Engineer: The target is the sulfur carrier protein ThiS from Verrucomicrobiota, or one domain of it: MKIVANSKELNVEEQTTISELISSLGKNPMRCVVELNGEAMPYSKFANINLKEGDILEIMQIVAGG

The starting nanobody, numbered sequentially along its chain, is: DVQLVESGGGSVQAGGSLRLSCAASGRDFSDLRMAWFRQAPGKEREFVVAIRPKSGSASYADSVKGRFTISVDNAKDTVYLQMNSLKPEDTAVYYCAASYTVILEEEAYEYWGLGTQVTVSS

The two are predicted to dock like this:
């Protein structure tokens, strides 16, 4: 299925979770902030939300200060 | 590392069927994402189908939906591609590929077999 992550179109497996996508992008889900279709998604939902065709995600990895 | 060996290619008439196999060896098979790609003469290699062996969840290219079925035998670390209603445009070298990511782009796959030829005559 096709989704958009950080303005880049990607073809991903069916039933991909937010957590799996983040990991596949080389990022740590525990350190990421996500918006799915404009809605902020809490980390507790990353493993349970399956993406759909056309979903738009903004994924930002939090960098520790200092 | 992971080693992939394809088998089951051959020649058939249009409308016919073939079953491809891809045997994987090496690392934990259940964590792999297995896929078939194909390359027709003079064309770029294109995605056909992927499966997650652990769940059996599969993702098909639109051009093969309803005609091709992927399955897995976790006891043998092997995936199968049942190809029905074959068309001349399915003629290609079929490659087994594996990755650890959910990304289905060719560049995301680390491990590749040597390929098996499928020829569909009209």
């Amino acid at each position: 299925m096709k989704i958009v992550a950080n303005s880049k179109e990607l073809n991903v497996e069916e039933q991909t979770t937010i957590s799996e996508l983040i990991s596949s992008l080389g990022k740590n889900p525990m350190r990421c902030v996500v918006e799915l279709n404009g809605e902020a998604m809490p980390y507790s939902k990353f493993a349970n939300i399956n993406l759909k065709e056309g979903d738009i995600l903004e994924i930002m990895q939090i960098v520790a200060g200092g | 590392d992971v080693q992939l060996v394809e088998s089951g290619g051959g020649s058939v008439q249009a409308g016919g069927s073939l079953r491809l196999s891809c045997a994987a060896s090496g690392r934990d098979f259940s964590d792999l994402r297995m896929a078939w790609f194909r390359q027709a003469p003079g064309k770029e290699r294109e995605f056909v189908v992927a499966i997650r062996p652990k769940s059996g969840s599969a993702s098909y290219a639109d051009s093969v939906k309803g005609r091709f079925t992927i399955s897995v035998d976790n006891a043998k670390d092997t995936v199968y591609l049942q190809m029905n209603s074959l068309k001349p445009e399915d003629t290609a070298v079929y490659y087994c590929a594996a990755s650890y990511t959910v990304i289905l782009e060719e560049e995301a796959y680390e491990y590749w077999g040597l390929g098996t030829q499928v020829t569909v005559s009209s």

Analyst: Every structure and binding effect discussed here is computed rather than measured.

Engineer: What does L104G do in the nanobody's CDR3?

Analyst: It is predicted to be very harmful. Leu104 lies against the target's Asn11, Val12 and Glu13, and forms a backbone-to-backbone hydrogen bond with Asn11. With glycine, no reliable binding pose emerges, perhaps because it removes the packing and loosens the loop.

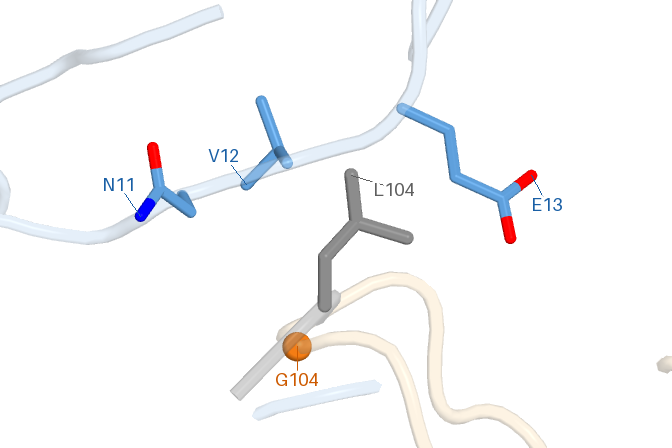
L104G beside the target's Asn11, Val12 and Glu13, with the old side chain gray, the new residue orange and the target blue. In every panel, a dashed line is a polar contact in that particular model; a bond that most other predictions lack is treated as absent in the text.

Engineer: What about V102F in the same loop?

Analyst: Binding is predicted to be severely impaired. Val102 nestles against the target's Val12, Glu13, Thr16 and Glu20, while its backbone hydrogen-bonds to Glu13 and Ser24. Phenylalanine leaves the placement uncertain, so its ring may fit this spot poorly.

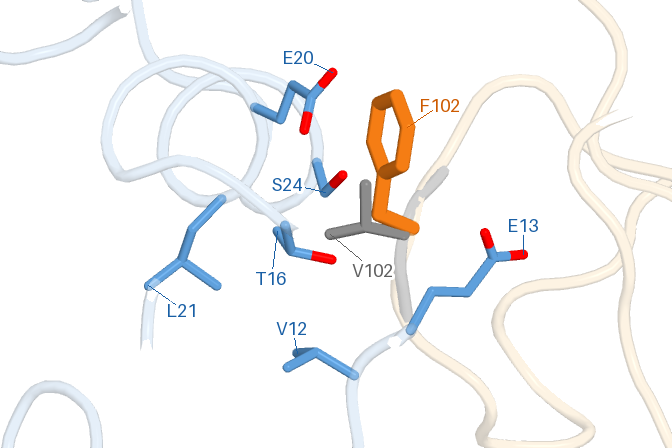
V102F among target residues including Glu13, Thr16 and Glu20.

Engineer: How does S57N in CDR2 fare together with L104F?

Analyst: The pair is predicted to be very harmful, and gives no dependable pose. The binder's Ser57 only grazes the target's Gln15, so disturbing Leu104's packing is the likelier cause, though this step cannot separate them.

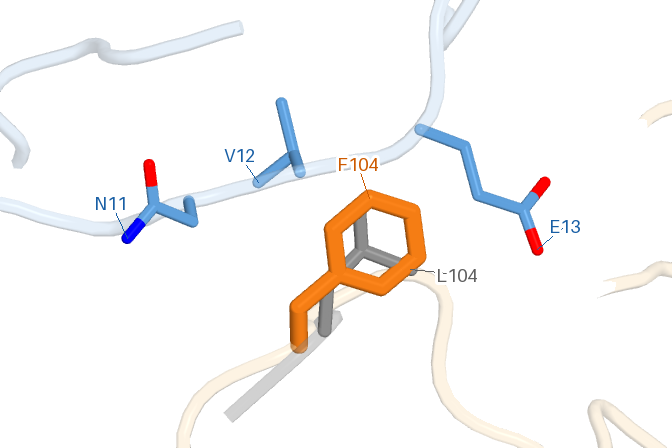
L104F beside the target's Asn11, Val12 and Glu13.

Engineer: And D31I with M34I, in CDR1?

Analyst: They are predicted to improve binding, and this design becomes the current lead. Neither position touches the target consistently before or after, so contacts don't explain the gain, and neither change can take the credit alone.

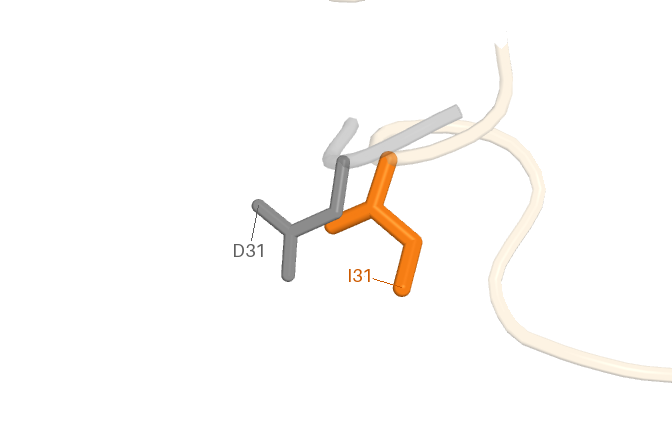
D31I, with no target residue near enough to draw.

Engineer: What does R33H do, also in CDR1?

Analyst: It is predicted to be helpful and is carried forward. Arg33 forms a salt bridge with the target's Glu13. Histidine hydrogen-bonds to that glutamate instead and still rests against it, while the binder's Arg52 stops packing there. A shorter polar partner seems able to serve this acidic residue too.

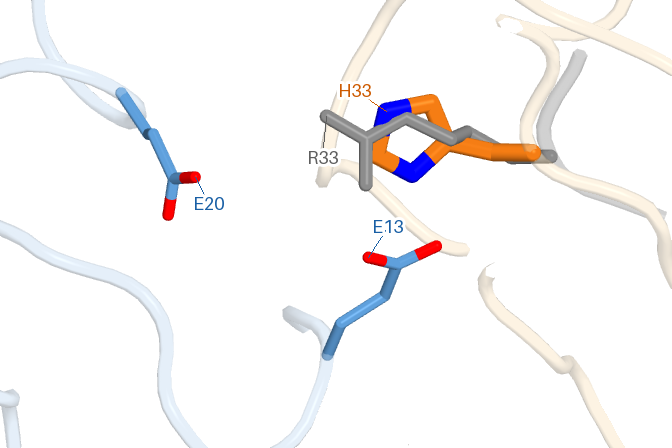
R33H with the target's Glu13 and Glu20.

Engineer: What happens with L104V?

Analyst: Valine is predicted to impair binding. It keeps the backbone bond to the target's Asn11 and the packing along Asn11 to Glu13. The binder's Glu105 gains a hydrogen bond to Asn11, but Val102 loses its packing on Glu13. A shorter, beta-branched side chain may seat the loop less well.

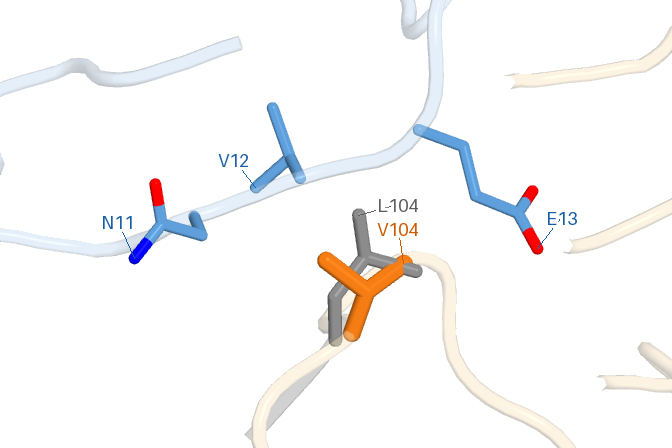
L104V beside the target's Asn11, Val12 and Glu13.

Engineer: Suppose H33R is paired with T101S in CDR3?

Analyst: That is predicted to be harmful. Arg33 makes salt bridges with the target's Glu13 and Glu20, and Ser101 swaps threonine's packing on the target's Ser24 for a hydrogen bond. These contacts look reasonable, but the step does undo the preceding gain at position 33.

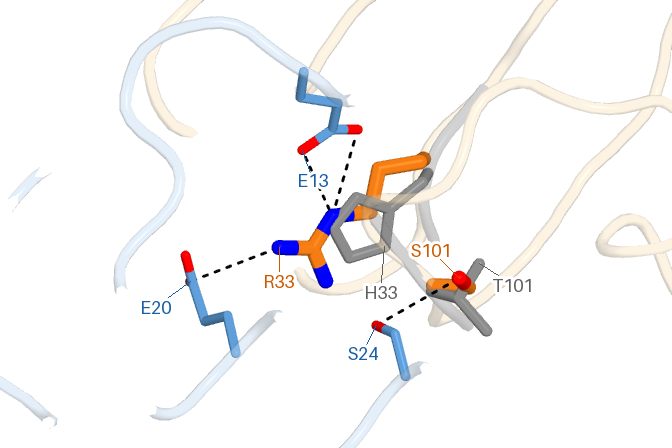
H33R and T101S with the target's Glu13, Glu20 and Ser24.

Engineer: How about K54S in CDR2?

Analyst: It is predicted to be harmless but no better, so the current lead stays. Neither lysine nor serine holds a contact with the target, which probably makes this charge dispensable.

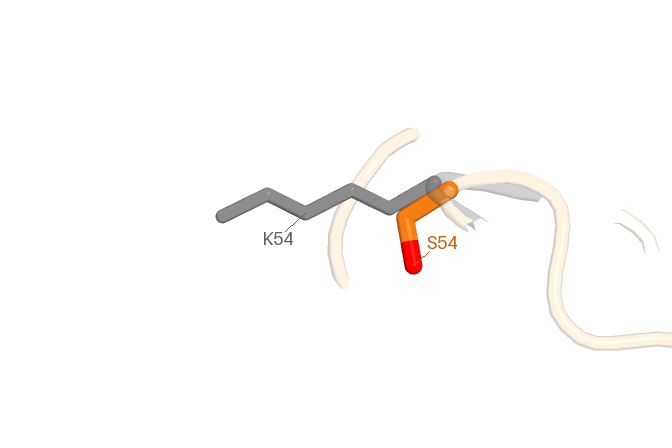
K54S, with no target residue within drawing range.

Engineer: What does V102S do?

Analyst: The change is predicted to impair binding. Serine keeps both backbone bonds and adds a hydrogen bond to the target's Ser24, and the binder's Glu105 gains one to Asn11. However, packing against the target's Glu20 disappears, suggesting that filling this space matters more than extra polar contacts.

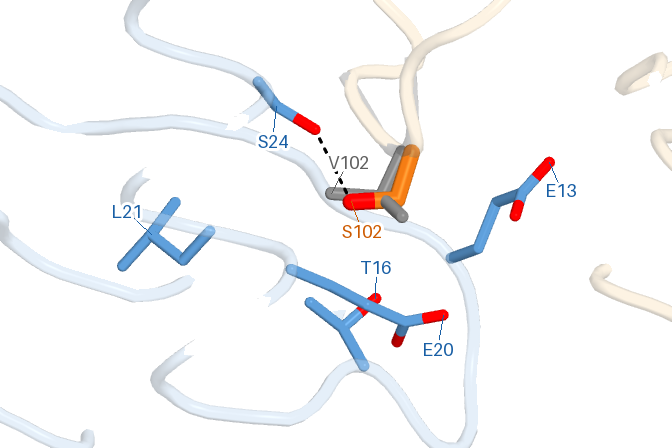
V102S among target residues including Thr16, Glu20 and Ser24.

Engineer: What of H33R with S57V and A58P in CDR2?

Analyst: Together they are predicted to improve binding, and all three enter the current lead. Arg33 restores the salt bridge to the target's Glu13, and the binder's Arg52 packs there again. Val57 sits against the target's Gln15, which serine only brushed. Pro58, like alanine, hardly reaches the target's Glu14, but may stiffen the binder's backbone. Since histidine did better than arginine earlier, the gain probably comes from the CDR2 pair.

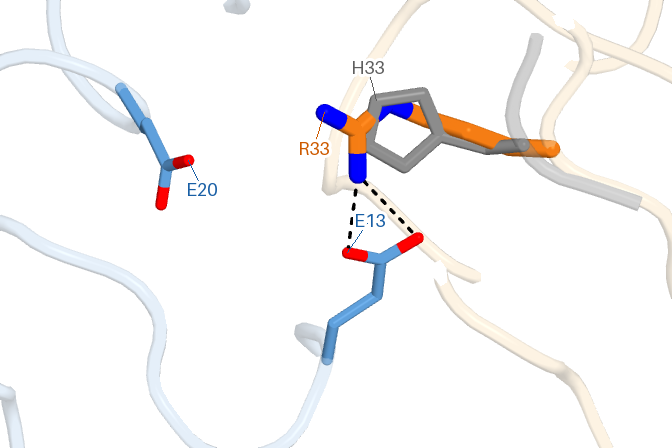
H33R with the target's Glu13 and Glu20.

Engineer: Where do R33Y, S59A in CDR2, and L104I take the design?

Analyst: They are predicted to be very harmful, leaving no trustworthy pose. Tyrosine cannot make Arg33's salt bridge to the target's Glu13, alanine lacks the hydroxyl that Ser59 offers the target's Glu14 backbone, and isoleucine reshapes the side chain lying along Asn11 to Glu13. Any of these could contribute.

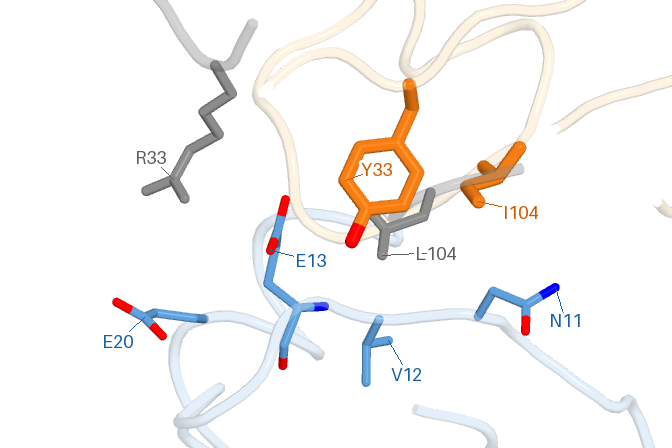
L104I and R33Y with the target's Asn11, Val12, Glu13 and Glu20.

Engineer: And L104G with its neighbor changed by E105S?

Analyst: Binding is predicted to be badly impaired, with the complex unresolved. Besides Leu104's packing, this removes the glutamate that leans on the target's Leu10 and hydrogen-bonds to the backbone of its Asn11. Glycine alone was already damaging, so serine's own effect is unknown.

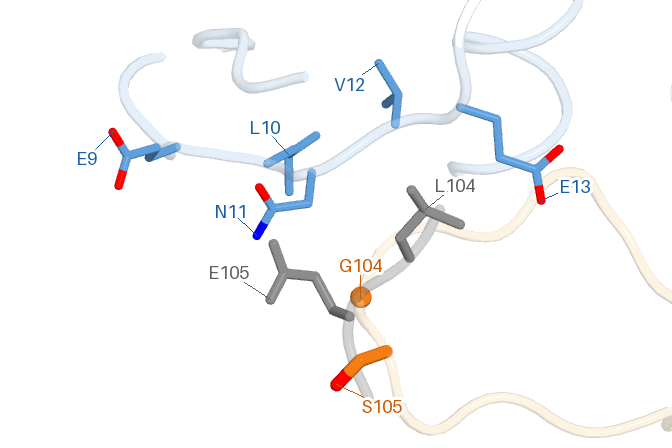
L104G and E105S along the target's Glu9 to Glu13.

Engineer: What if K54S and T101S come together?

Analyst: The combination is predicted to be harmless, with no advantage, and is not kept. Ser54 stays clear of the target, and Ser101 again trades packing for a hydrogen bond to the target's Ser24. The binder's Arg52 and Ile103 gain packing on the target's Gln15 and Leu25, respectively. This hints that H33R was the costly part of the earlier pairing with T101S.

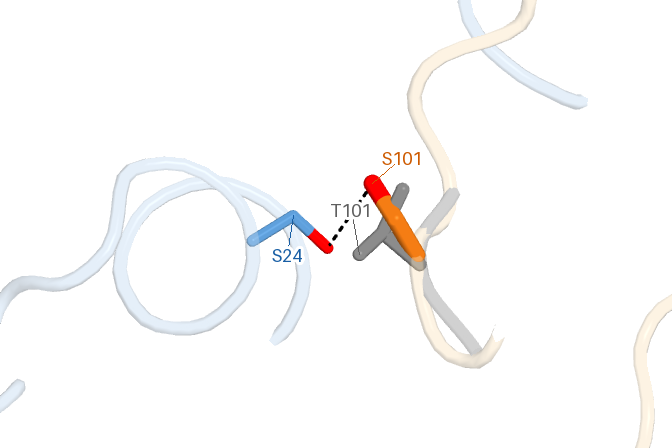
T101S beside the target's Ser24.

Engineer: What does S59A do alone?

Analyst: It is predicted to be very harmful. The hydrogen bond to the target's Glu14 backbone vanishes, and the binder's Val57 comes off Gln15, although Glu105 gains packing on the target's Asn11. One hydroxyl seems to anchor this side of the interface, and its loss could suffice to explain the R33Y, S59A and L104I result.

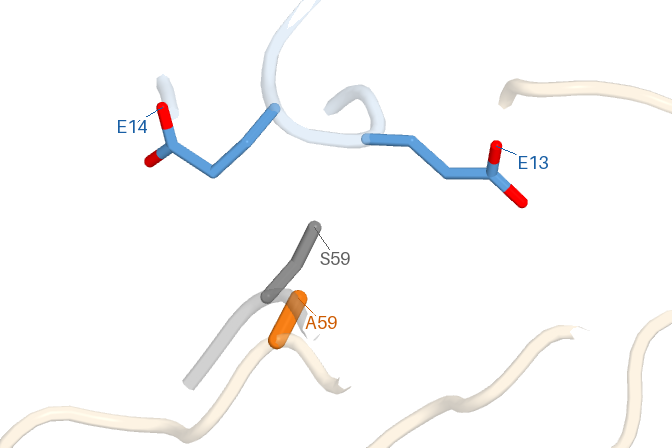
S59A near the target's Glu13 and Glu14.

Engineer: How does R52L in CDR2 do with T101V?

Analyst: The pair is predicted to impair binding greatly, and no firm pose remains. Arg52 forms salt bridges with the target's Glu13 and Glu20, which leucine cannot do. That is the likelier cause, but valine also removes the binder's hydroxyl next to the target's Ser24.

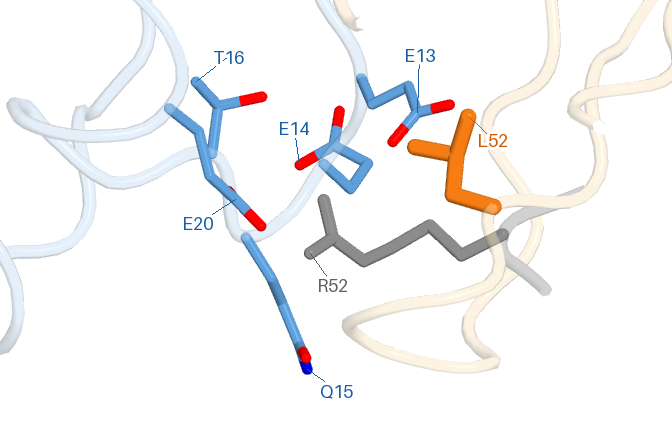
R52L, overlaid on the earlier design's pose, with the target's Glu13 to Thr16 and Glu20.

Engineer: What about R33V, T101Q and V102R?

Analyst: They are predicted to be very harmful. Arg102 adds salt bridges to the target's Glu13 and Glu20, plus hydrogen bonds to Thr16 and the Glu14 and Gln15 backbones. Yet Val33 loses touch with the target, and Gln101 only skims it. The binder's Arg52 loses its bridge to Glu20, and Ser59 its bond to Glu14. The new arginine may displace established partners, though blame cannot be divided among the changes.

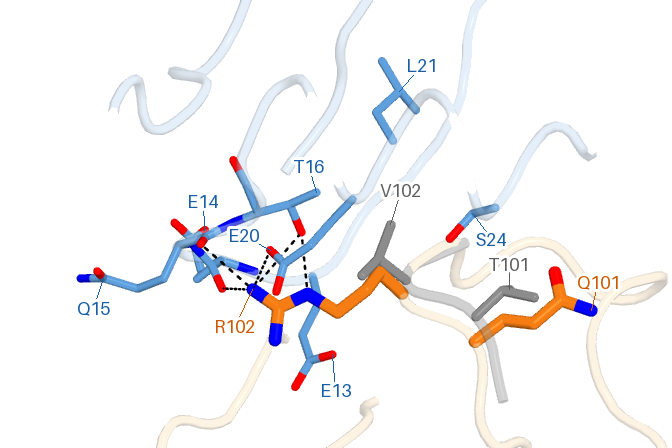
V102R and T101Q with target residues including Glu13, Thr16, Glu20 and Ser24.

Engineer: And V102Y?

Analyst: Tyrosine is predicted to impair binding sharply. It keeps the backbone bonds, and both touches and hydrogen-bonds to the target's Glu20, but loses valine's packing on Glu13 and Thr16. The binder's Arg52 also stops packing on Glu13 and gains a hydrogen bond to Thr16. As with phenylalanine, the ring seems too bulky.

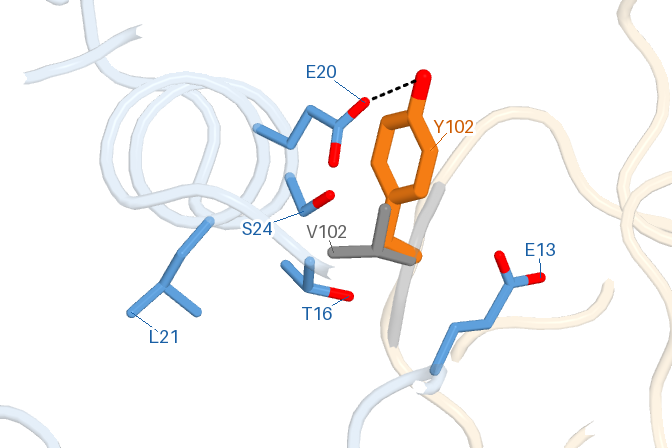
V102Y among target residues including Glu13, Thr16 and Glu20.

Engineer: Which design comes out best overall?

Analyst: The one carrying D31I, M34I, S57V and A58P, with Arg33 restored. It is predicted to bind far better than the start, with a confidently modelled interface: DVQLVESGGGSVQAGGSLRLSCAASGRDFSILRIAWFRQAPGKEREFVVAIRPKSGVPSYADSVKGRFTISVDNAKDTVYLQMNSLKPEDTAVYYCAASYTVILEEEAYEYWGLGTQVTVSS

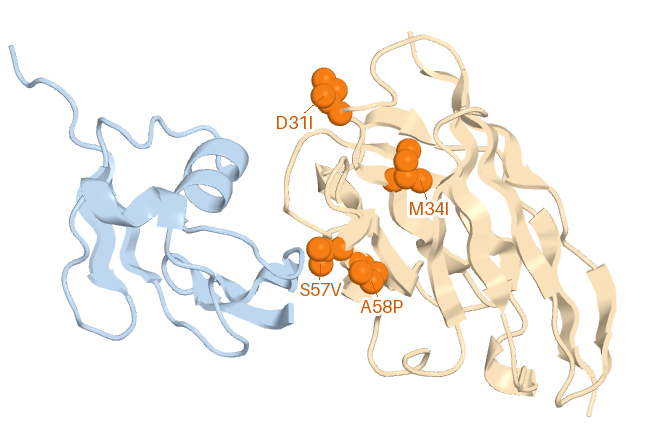
The final complex, with the target pale blue, the binder pale orange and side chains differing from the start as orange spheres.

Engineer: What does this target want from a binder?

Analyst: The predictions favor a CDR3 that hydrogen-bonds to the target's backbone at Asn11 and Glu13, with a compact, nonpolar valine at binder position 102 and leucine at 104. The target's acidic Glu13 and Glu20 suit Arg52, supported by arginine or histidine at 33. Ser59 should keep its hydroxyl for the target's Glu14 backbone. Val57 with Pro58, and Ile31 with Ile34, are favored as pairs, while serine appears tolerated at 54 and 101.

The predictions argue against aromatic rings or serine at 102, shrinking Leu104, and stripping the polar groups that face the target's Glu13, Glu14 and Glu20. New hydrogen bonds and salt bridges are not expected to help when they come at the cost of these anchors.